# Designing an antibody Fv against a PepSY-like protein

The target is a putative beta-lactamase-inhibitor-like PepSY-like domain-containing protein from Bacteroidota.

Target sequence: MKKLATMLFLFVGMTINAQESVVTQNELPQEAQSFIKKHFSQYTLDYIILDKEYFSSDDYTVRFSEGLKIEFNEKGEWTEIDGNYTEIPTEFISKNITSYVKAKFANTRIVKIEKGFFGTQEVKLSNGLELEFDSKGNFKRVDD

Starting Fv, numbered sequentially along each chain: VH: EVQLVESGGGLVQPGKSLKLSCEASGFSFSSFHMHWVRQAPGRGLESVAYIKKDGSIIKYADAVKGRFTVSRDNAKNLLFLQMNILKSEDTAMYYCARGKWPIDYWGQGTMVTVSS VL: DIQMTQSPSSLPASLGDRVTINCQASQDINDVVNWYQQKPGKAPKLLIYYADDLFDGVPSRFSGSGSGRDSSFTISSLESEDIGSYYCQQTKKRLGTFGPGTKLEIK

The two are predicted to dock like this:
């Protein structure tokens, strides 16, 4: 009785997420593969989820054993990099952003970056603050 | 197609409660901060509540603090506004709105009328 | 809360006119001000964000500027479809506050 109820719950959960599938690294867009090789070669790939959207573009979620996550759009451009509260590589981040953080928020590290609509960029710091930058890397606000 | 559909409005007596719902579709709901904005008949826009995309930060207008509660269910693409101890001043069209930065899409609204 | 004021409250204008609406915040909001158009019976629509950035699909006759406490919104040549109410909003804070609105009417 309890095992049947558990199996039913798992089956319902699987059908709800039928648009998601596990894919291999070679199934990522070439731009995403190159980005990972260039900037994340020190990380151990765990798995990749492809999320197919019926009425919008697909996306990919790459997870690493260290707890880091990268999301890419269907063209292979990153849209989110989440270090799970650990510092992420910053060489691909605009120098306007990294210089601003060093100047205004000394003793912090960038632990997450996310691209928004209109080309905005949201940066999460190790102290929990979230900062908003425009598409040119100009600081706009602290998200309190 | 992006859609935000509000529901739960109606006529209610002062001191009573209503719960508004907003169902989102056509976009990744969990990627957006959400807002409730109201507009009294013939009046301007007034922010009511903000809730961060992960639900971890919530802000309220002073006029509704302690009476209204915003919440979201990202698994079901639902935004809620629980309105308690309603006053005649709460009479308004209530809009569900999404925004990462500026609000870039608004629902059609649900009318709440508080009258004895 | 950051209070927003807006002038004028009502603006009658002729087709082809250049019209300007002003907005002032109770404290410094940098350029984090947005402008919305609301046509009668409709939900608002975003026109301009971050003081001077045009939202996709918005005609180039709309423009804005702002820094500090002051911002403005301009229609370079008024068209009949521009009738409606216009609202500024600061989003320096998570809970953005709106100006009281400007009702634009064609004379």
């Amino acid at each position: 009785m309890k095992k049947l109820a558990t199996m039913l719950f798992l089956f319902v959960g699987m059908t709800i997420n039928a648009q998601e599938s596990v894919v291999t690294q070679n199934e990522l867009p070439q731009e995403a593969q190159s980005f990972i090789k260039k900037h994340f070669s020190q990380y151990t790939l765990d798995y990749i989820i492809l999320d197919k959207e019926y009425f919008s573009s697909d996306d990919y979620t790459v997870r690493f054993s260290e707890g880091l996550k990268i999301e890419f759009n269907e063209k292979g451009e990153w849209t989110e990099i989440d270090g799970n509260y650990t510092e992420i590589p910053t060489e691909f981040i605009s120098k306007n952003i990294t210089s601003y953080v060093k100047a205004k928020f000394a003793n912090t590290r960038i632990v997450k970056i996310e691209k928004g609509f209109f080309g905005t960029q949201e940066v999460k710091l190790s102290n929990g603050l979230e900062l908003e930058f425009d598409s040119k890397g100009n600081f706009k606000r602290v998200d309190d | 197609e992006v859609q935000l559909v509000e529901s739960g409005g109606g006529l209610v007596q002062p001191g009573k409660s209503l719960k508004l719902s907003c169902e989102a579709s056509g976009f990744s709901f969990s990627s957006f901060h959400m807002h409730w904005v109201r507009q009294a008949p013939g009046r301007g826009l007034e922010s009511v509540a903000y809730i961060k995309k992960d639900g971890s930060i919530i802000k309220y207008a002073d006029a509704v603090k302690g009476r209204f509660t915003v919440s979201r269910d990202n698994a079901k693409n639902l935004l809620f506004l629980q309105m308690n101890i309603l006053k005649s001043e709460d009479t308004a069209m209530y809009y569900c709105a999404r925004g990462k930065w500026p609000i870039d899409y608004w629902g059609q609204g649900t009318m709440v009328t508080v009258s004895s | 809360d950051i209070q927003m004021t807006q002038s004028p409250s009502s603006l009658p204008a002729s087709l082809g006119d250049r019209v300007t609406i002003n907005c002032q915040a109770s404290q410094d909001i940098n350029d984090v001000v947005n402008w919305y158009q609301q046509k009668p019976g409709k939900a608002p629509k975003l026109l301009i964000y971050y003081a001077d950035d045009l939202f996709d699909g918005v005609p180039s006759r709309f423009s804005g500027s702002g820094s500090g406490r002051d911002s403005s919104f301009t229609i370079s040549s008024l068209e009949s479809e521009d009738i409606g109410s216009y609202y500024c909003q600061q989003t320096k804070k998570r809970l953005g506050t709106f100006g009281p609105g400007t009702k634009l009417e064609i004379k």

Every structure and binding outcome here is a computer prediction rather than a measurement.

## Step 1

VH S31 has no steady partner, VH F32 rests against target F117, and VL K92 makes a backbone hydrogen bond to target R141. How would VH S31K + VH F32M + VL K92I change the interaction?

Result: It is predicted to become much stronger, and this design becomes the baseline. VH K31 forms a salt bridge with target E71, VH M32 stays against F117, and VL I92 only grazes the target. Elsewhere, VH K59 reaches target D144 and VH K100 pairs with target E122. No single swap can take the credit.

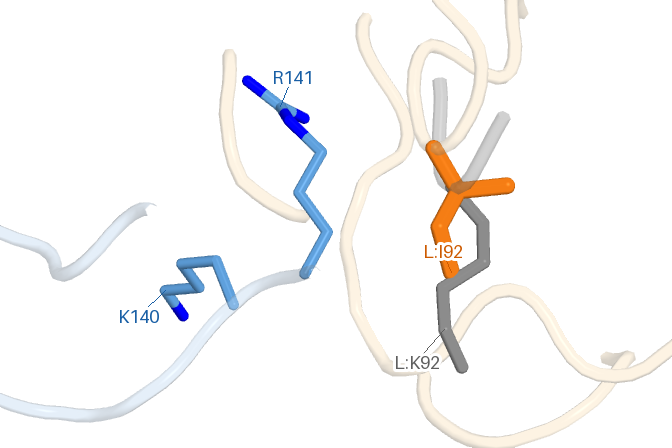
VL K92I, with the old side chain gray, the new one orange, and target K140 and R141 blue. Throughout, dashed lines are the polar contacts of just the one model drawn; some don't hold up in repeat predictions, and the text doesn't count them.

## Step 2

VH S28 brushes target Y54 and F55. With VH S28T, is binding tightened or loosened?

Result: Seemingly neither, in the prediction, so the baseline stays. Threonine skims target S56, and VH K31 loses its bridge to target E71, suggesting that this bridge is dispensable.

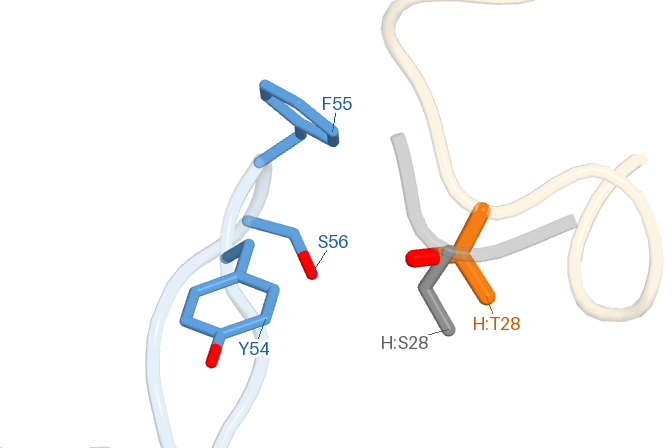
VH S28T beside target Y54, F55 and S56.

## Step 3

VH K100 forms a salt bridge with target E122, while VH W101 lies against target E132 and R141. Does VH K100T + VH W101P make the Fv bind better?

Result: Yes, predicted binding goes up, and both swaps join the baseline. The new residues touch the target only lightly and several polar contacts disappear, so contacts do not explain the gain. Proline may stiffen CDR-H3 in a useful shape, though neither swap is tested alone.

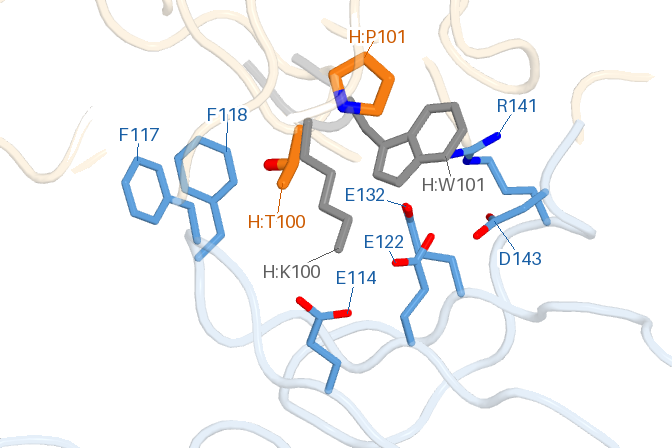
VH K100T + VH W101P among target F117, F118, E122, E132 and R141.

## Step 4

VH K31 now pairs with target D59, VL D31 pairs with target K140, and VL F55 leans on target F118. What would VH K31L + VL D31P + VL F55L do to the interaction?

Result: It would be expected to weaken greatly, so the baseline holds. VL L55 still meets F118, but both salt bridges vanish, as does the hydrogen bond from VL N30 to the target F139 backbone. Losing these polar links together may explain the drop.

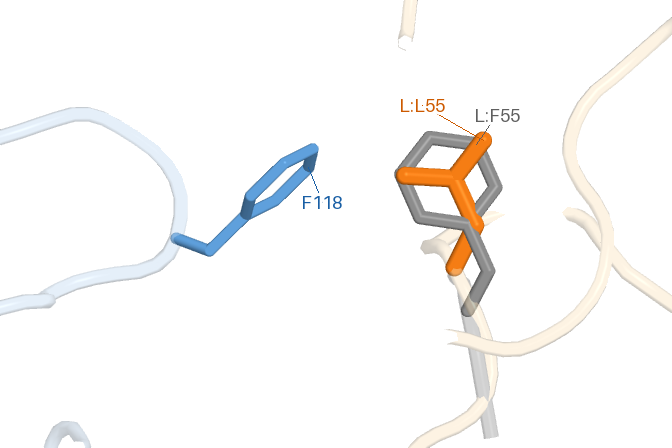
VL F55L next to target F118.

## Step 5

VL I92 now nestles against target R141 and hydrogen-bonds to it through the backbone. Does VL I92P tighten or loosen binding?

Result: Modelled binding loosens sharply, and isoleucine stays. Proline keeps the hydrogen bond but loses the packing, and VL D31 lets go of target K140. New VH salt bridges apparently cannot make up for a poorer fit along this target strand.

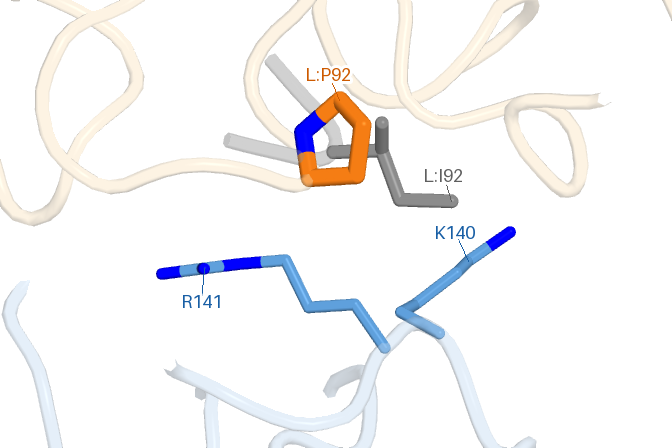
VL I92P beside target K140 and R141.

## Step 6

Starting again from VL I92 against target R141, does VL I92E improve binding?

Result: No, predicted binding is worse, and the baseline is unchanged. Glutamate might seem a natural partner for arginine, but no salt bridge forms. The backbone bond survives without the packing, and VL R94 loses its bridge to target E130. Nonpolar contact probably serves better here than a negative charge.

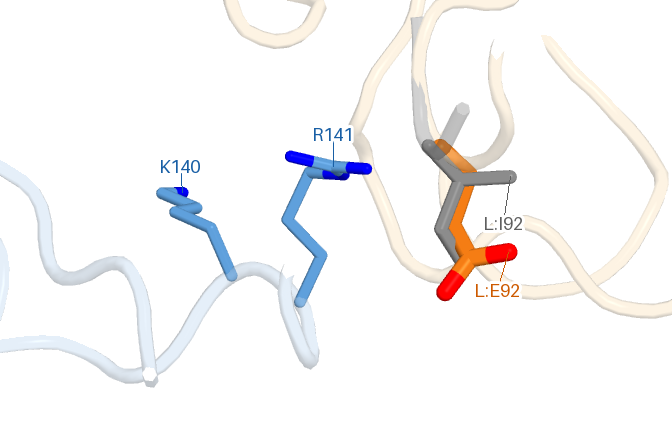
VL I92E near target K140 and R141.

## Step 7

VL Y50 lies across target T120, D134 and K140 and hydrogen-bonds to E132, while VL F55 contacts target F118. How would VL Y50S + VL F55W affect the interaction?

Result: It is predicted to become far weaker, and neither swap is kept. The Fv can no longer be placed reliably on the target. Serine is probably too short to replace tyrosine's ring and hydroxyl, though tryptophan could also crowd F118.

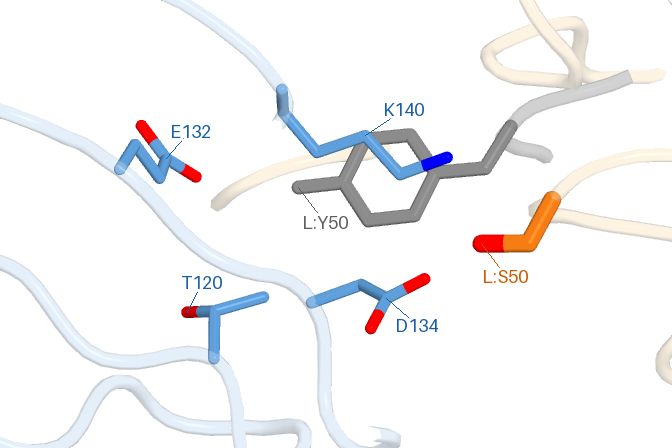
VL Y50S with target T120, E132, D134 and K140.

## Step 8

VH S28 grazes target E53 and S56, and VH R98 just reaches target F117. With VH S28T + VH R98Y, is binding tighter or looser?

Result: Looser, going by the prediction, so the baseline stands. VH T28 hydrogen-bonds to S56, VH Y98 finds no steady partner, and VL I92 loses its hold on target R141. Since S28T alone is neutral on an earlier baseline, R98Y is the likelier cause, perhaps by disturbing the base of CDR-H3.

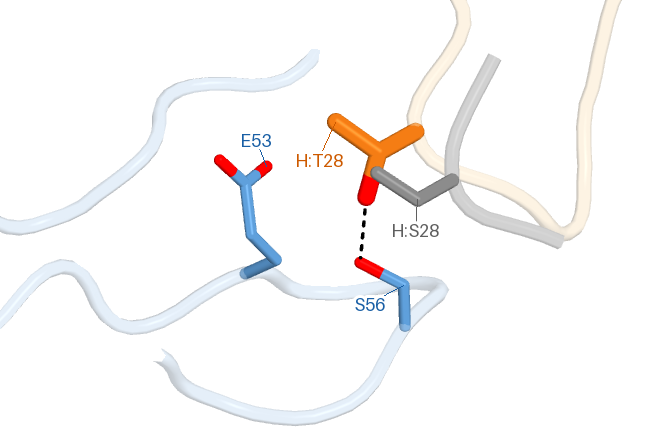
VH S28T near target E53 and S56.

## Step 9

The baseline's VL I92 has both packing and a backbone bond with target R141. Does VL I92W give better binding?

Result: No, computed binding is much worse, and the swap is dropped. Tryptophan keeps both contacts and also covers target K140, while VL D31 loses its packing there. The large ring may compete for space, but the contacts hardly explain so large a loss.

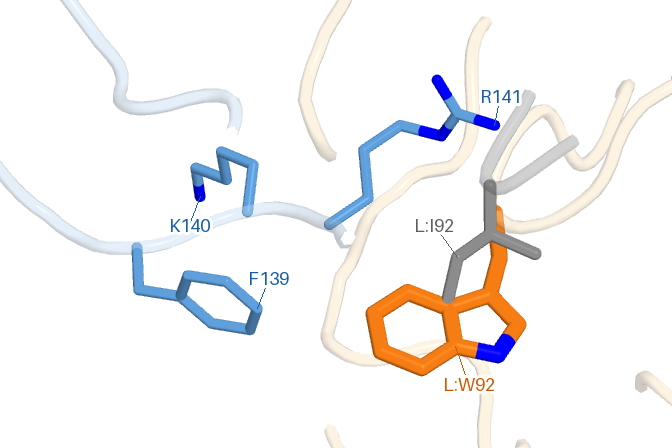
VL I92W alongside target F139, K140 and R141.

## Step 10

VH T100 lightly touches target F117, F118 and E132, VL D31 pairs with target K140, and VL T91 brushes target R141. How would VH T100Y + VL D31W + VL T91A change the interaction?

Result: Little change is predicted, and the baseline remains. VH Y100 presses against R141 and hydrogen-bonds to it, while VL W31 and VL A91 make only glancing contact. The K140 bridge and some packing around F118 are lost, so gains and losses may cancel.

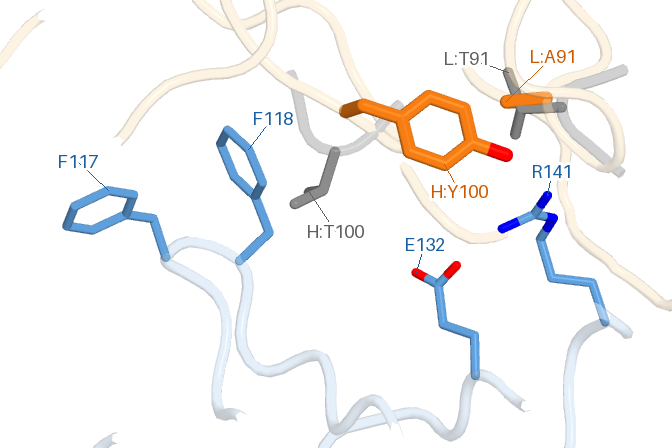
VH T100Y + VL T91A among target F117, F118, E132 and R141.

## Step 11

VH P102 sits against target F118. With VH P102A, is binding tightened or loosened?

Result: Tightened, as modelled, and the swap enters the baseline. Alanine keeps the contact, and neighboring VH P101 now settles onto target F118 and T120. Removing the second of two consecutive prolines probably lets the loop fit this surface more closely.

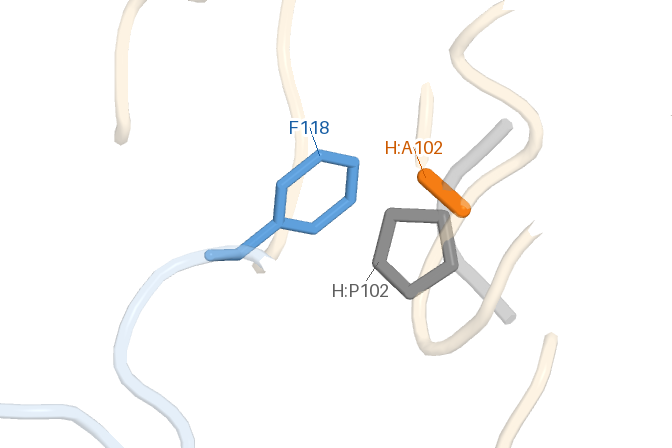
VH P102A beside target F118.

## Step 12

VH D104 lies against target F117 and F118, VL Y49 also meets F118, and VL T91 skims target R141. Does VH D104V + VL Y49K + VL T91Y help binding?

Result: No, predicted binding falls steeply, and the baseline is retained. No dependable complex emerges to show why. Lysine may be a poor substitute for an aromatic ring beside F118, but any of the swaps could contribute.

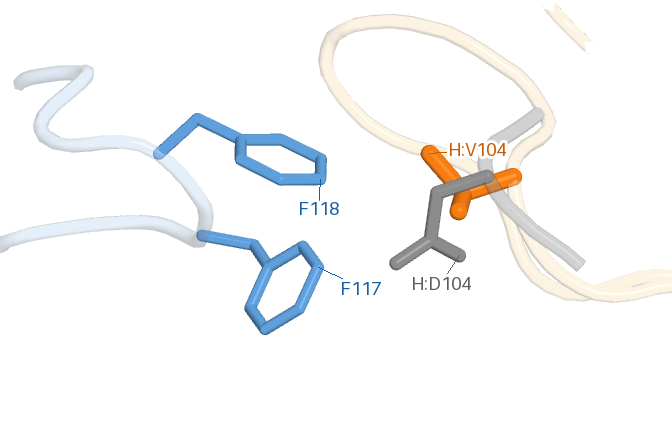
VH D104V with target F117 and F118.

## Step 13

VL Y49 and VL F55 both contact target F118, while VL Y50 spans target T120, E132, D134 and K140. What would VL Y49R + VL Y50K + VL F55V do to the interaction?

Result: It would weaken greatly by this prediction, so the baseline stays. The binding geometry becomes uncertain. Flexible, charged side chains and a small valine probably cannot replace the broad aromatic surface, even with target acids nearby.

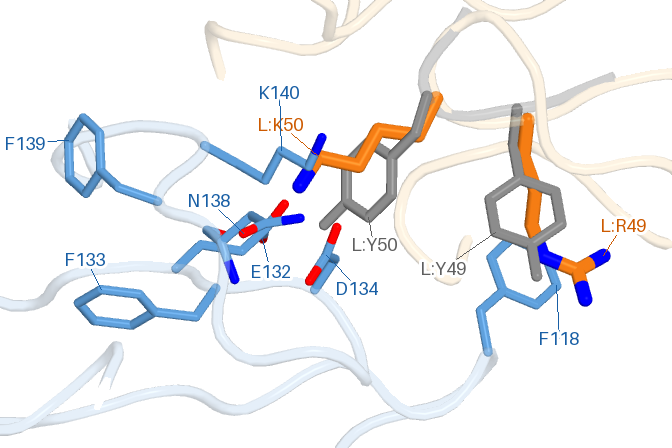
VL Y49R + VL Y50K, overlaid on the earlier design's pose, with target F118, E132, D134 and K140.

## Step 14

VL V32 contacts target K140, VL I92 holds target R141, and VL R94 forms salt bridges with target E130, D143 and D144. Does VL V32F + VL I92H + VL R94S tighten or loosen binding?

Result: Computed binding is far looser, and the swaps are discarded. The resulting complex is too uncertain to read. Removing arginine from an acidic patch is a plausible cause, as is crowding near K140.

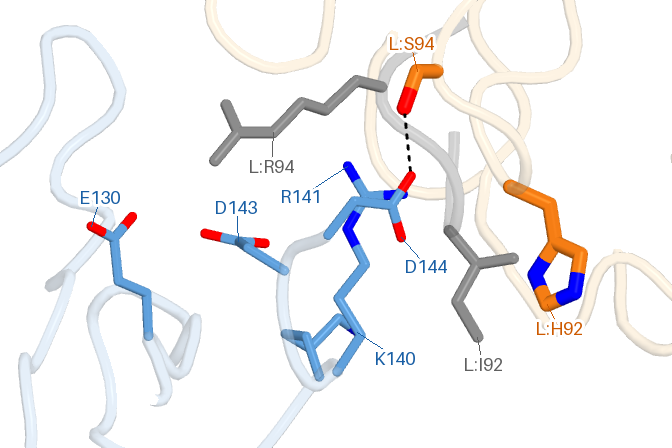
VL I92H + VL R94S with target E130, K140, R141, D143 and D144.

## Step 15

VH M32 rests on target F117. Does VH M32L make the Fv bind better?

Result: No, predicted binding stays about the same, and methionine remains. Leucine makes the same contact, suggesting that either hydrophobic side chain suits this ring.

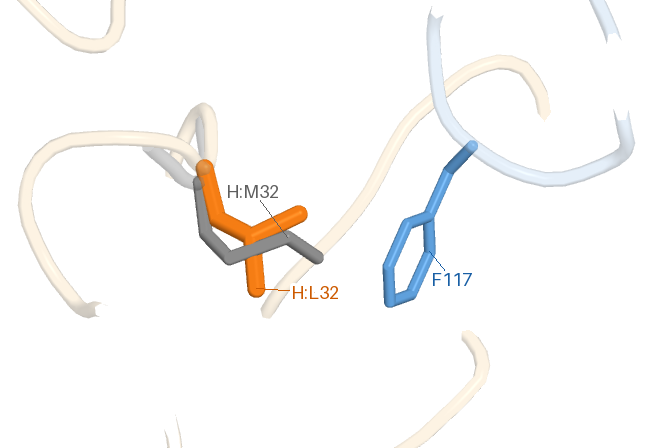
VH M32L next to target F117.

## Step 16

VH K31 pairs with target D59, VL F55 meets target F118, and VL I92 lies along target R141. How would VH K31D + VL F55Y + VL I92Y alter the interaction?

Result: It is expected to change little, and the baseline holds. Both tyrosines preserve their predecessors' contacts, while VH D31 only brushes target F117. The bridges to target D59 and, from VL R94, to target E130 are lost. Tyrosine seems tolerable at both VL positions, at least in this combination.

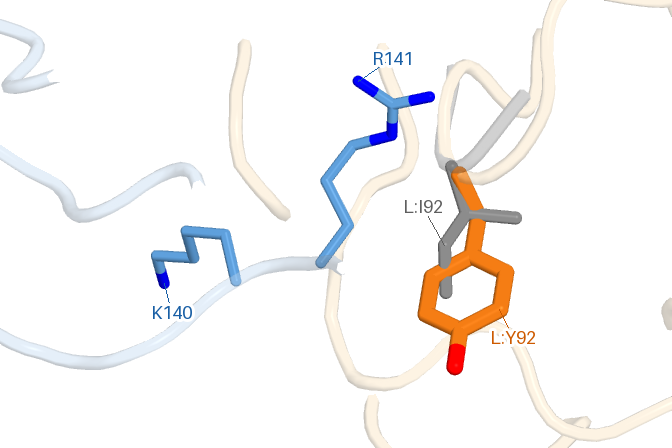
VL I92Y beside target K140 and R141.

## Step 17

VH K31 bridges to target D59, VL N30 hydrogen-bonds to the backbone of target F139 and K140, and VL D31 pairs with K140. With VH K31R + VL N30W + VL D31G, is binding tighter or looser?

Result: Much looser in the prediction, so the baseline stands. No reliable binding arrangement is found. Arginine preserves lysine's charge, which makes the loss of polar side chains in CDR-L1 the likelier, though unproven, cause.

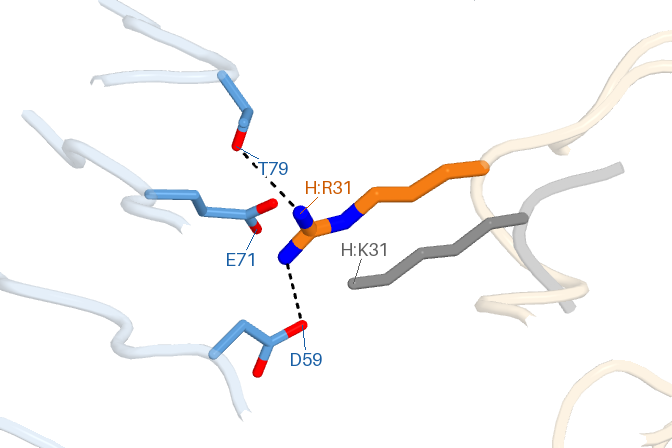
VH K31R near target D59, E71 and T79.

## The resulting design

The best design is the baseline from step 11, predicted to bind far better than the start. It carries VH S31K + VH F32M + VH K100T + VH W101P + VH P102A + VL K92I.

Final sequence: VH: EVQLVESGGGLVQPGKSLKLSCEASGFSFSKMHMHWVRQAPGRGLESVAYIKKDGSIIKYADAVKGRFTVSRDNAKNLLFLQMNILKSEDTAMYYCARGTPAIDYWGQGTMVTVSS VL: DIQMTQSPSSLPASLGDRVTINCQASQDINDVVNWYQQKPGKAPKLLIYYADDLFDGVPSRFSGSGSGRDSSFTISSLESEDIGSYYCQQTIKRLGTFGPGTKLEIK

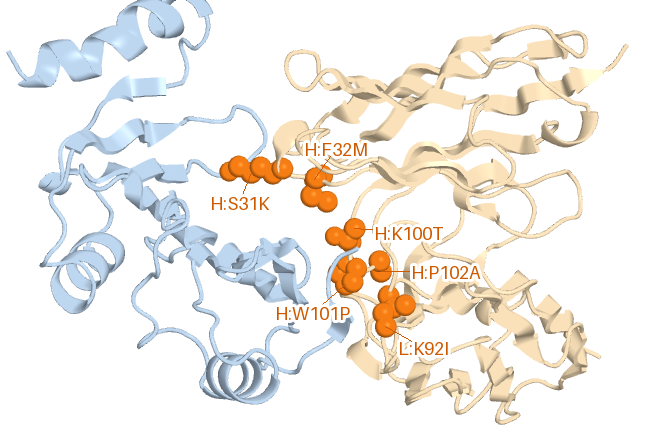
The whole final complex, with the target pale blue, the Fv pale orange, and side chains that differ from the start as orange spheres.

## What this target wants

The predictions favor close packing around target F117 and F118. That means methionine or leucine at VH 32, a compact P101 and A102 alongside D104 in VH, and aromatic rings at VL 49 and 55. Next to these, VL Y50 offers both a broad surface and a hydrogen bond to target E132.

Along target F139 to R141, they favor polar VL N30, acidic VL D31, small hydrophobic VL V32 and isoleucine at VL 92. The target's acidic residues are met by positive charges, with VL R94 at E130, D143 and D144, and VH K53 at E114. The salt bridge from VH K31 looks less important.

They argue against proline, glutamate or tryptophan at VL 92. On the less direct evidence of combined swaps, they also discourage stripping the rings from VL 49, 50 and 55, removing VL N30 and D31 together, and replacing VL R94 or VH R98. Overall, a close fit appears to count for more than extra bulk or extra salt bridges.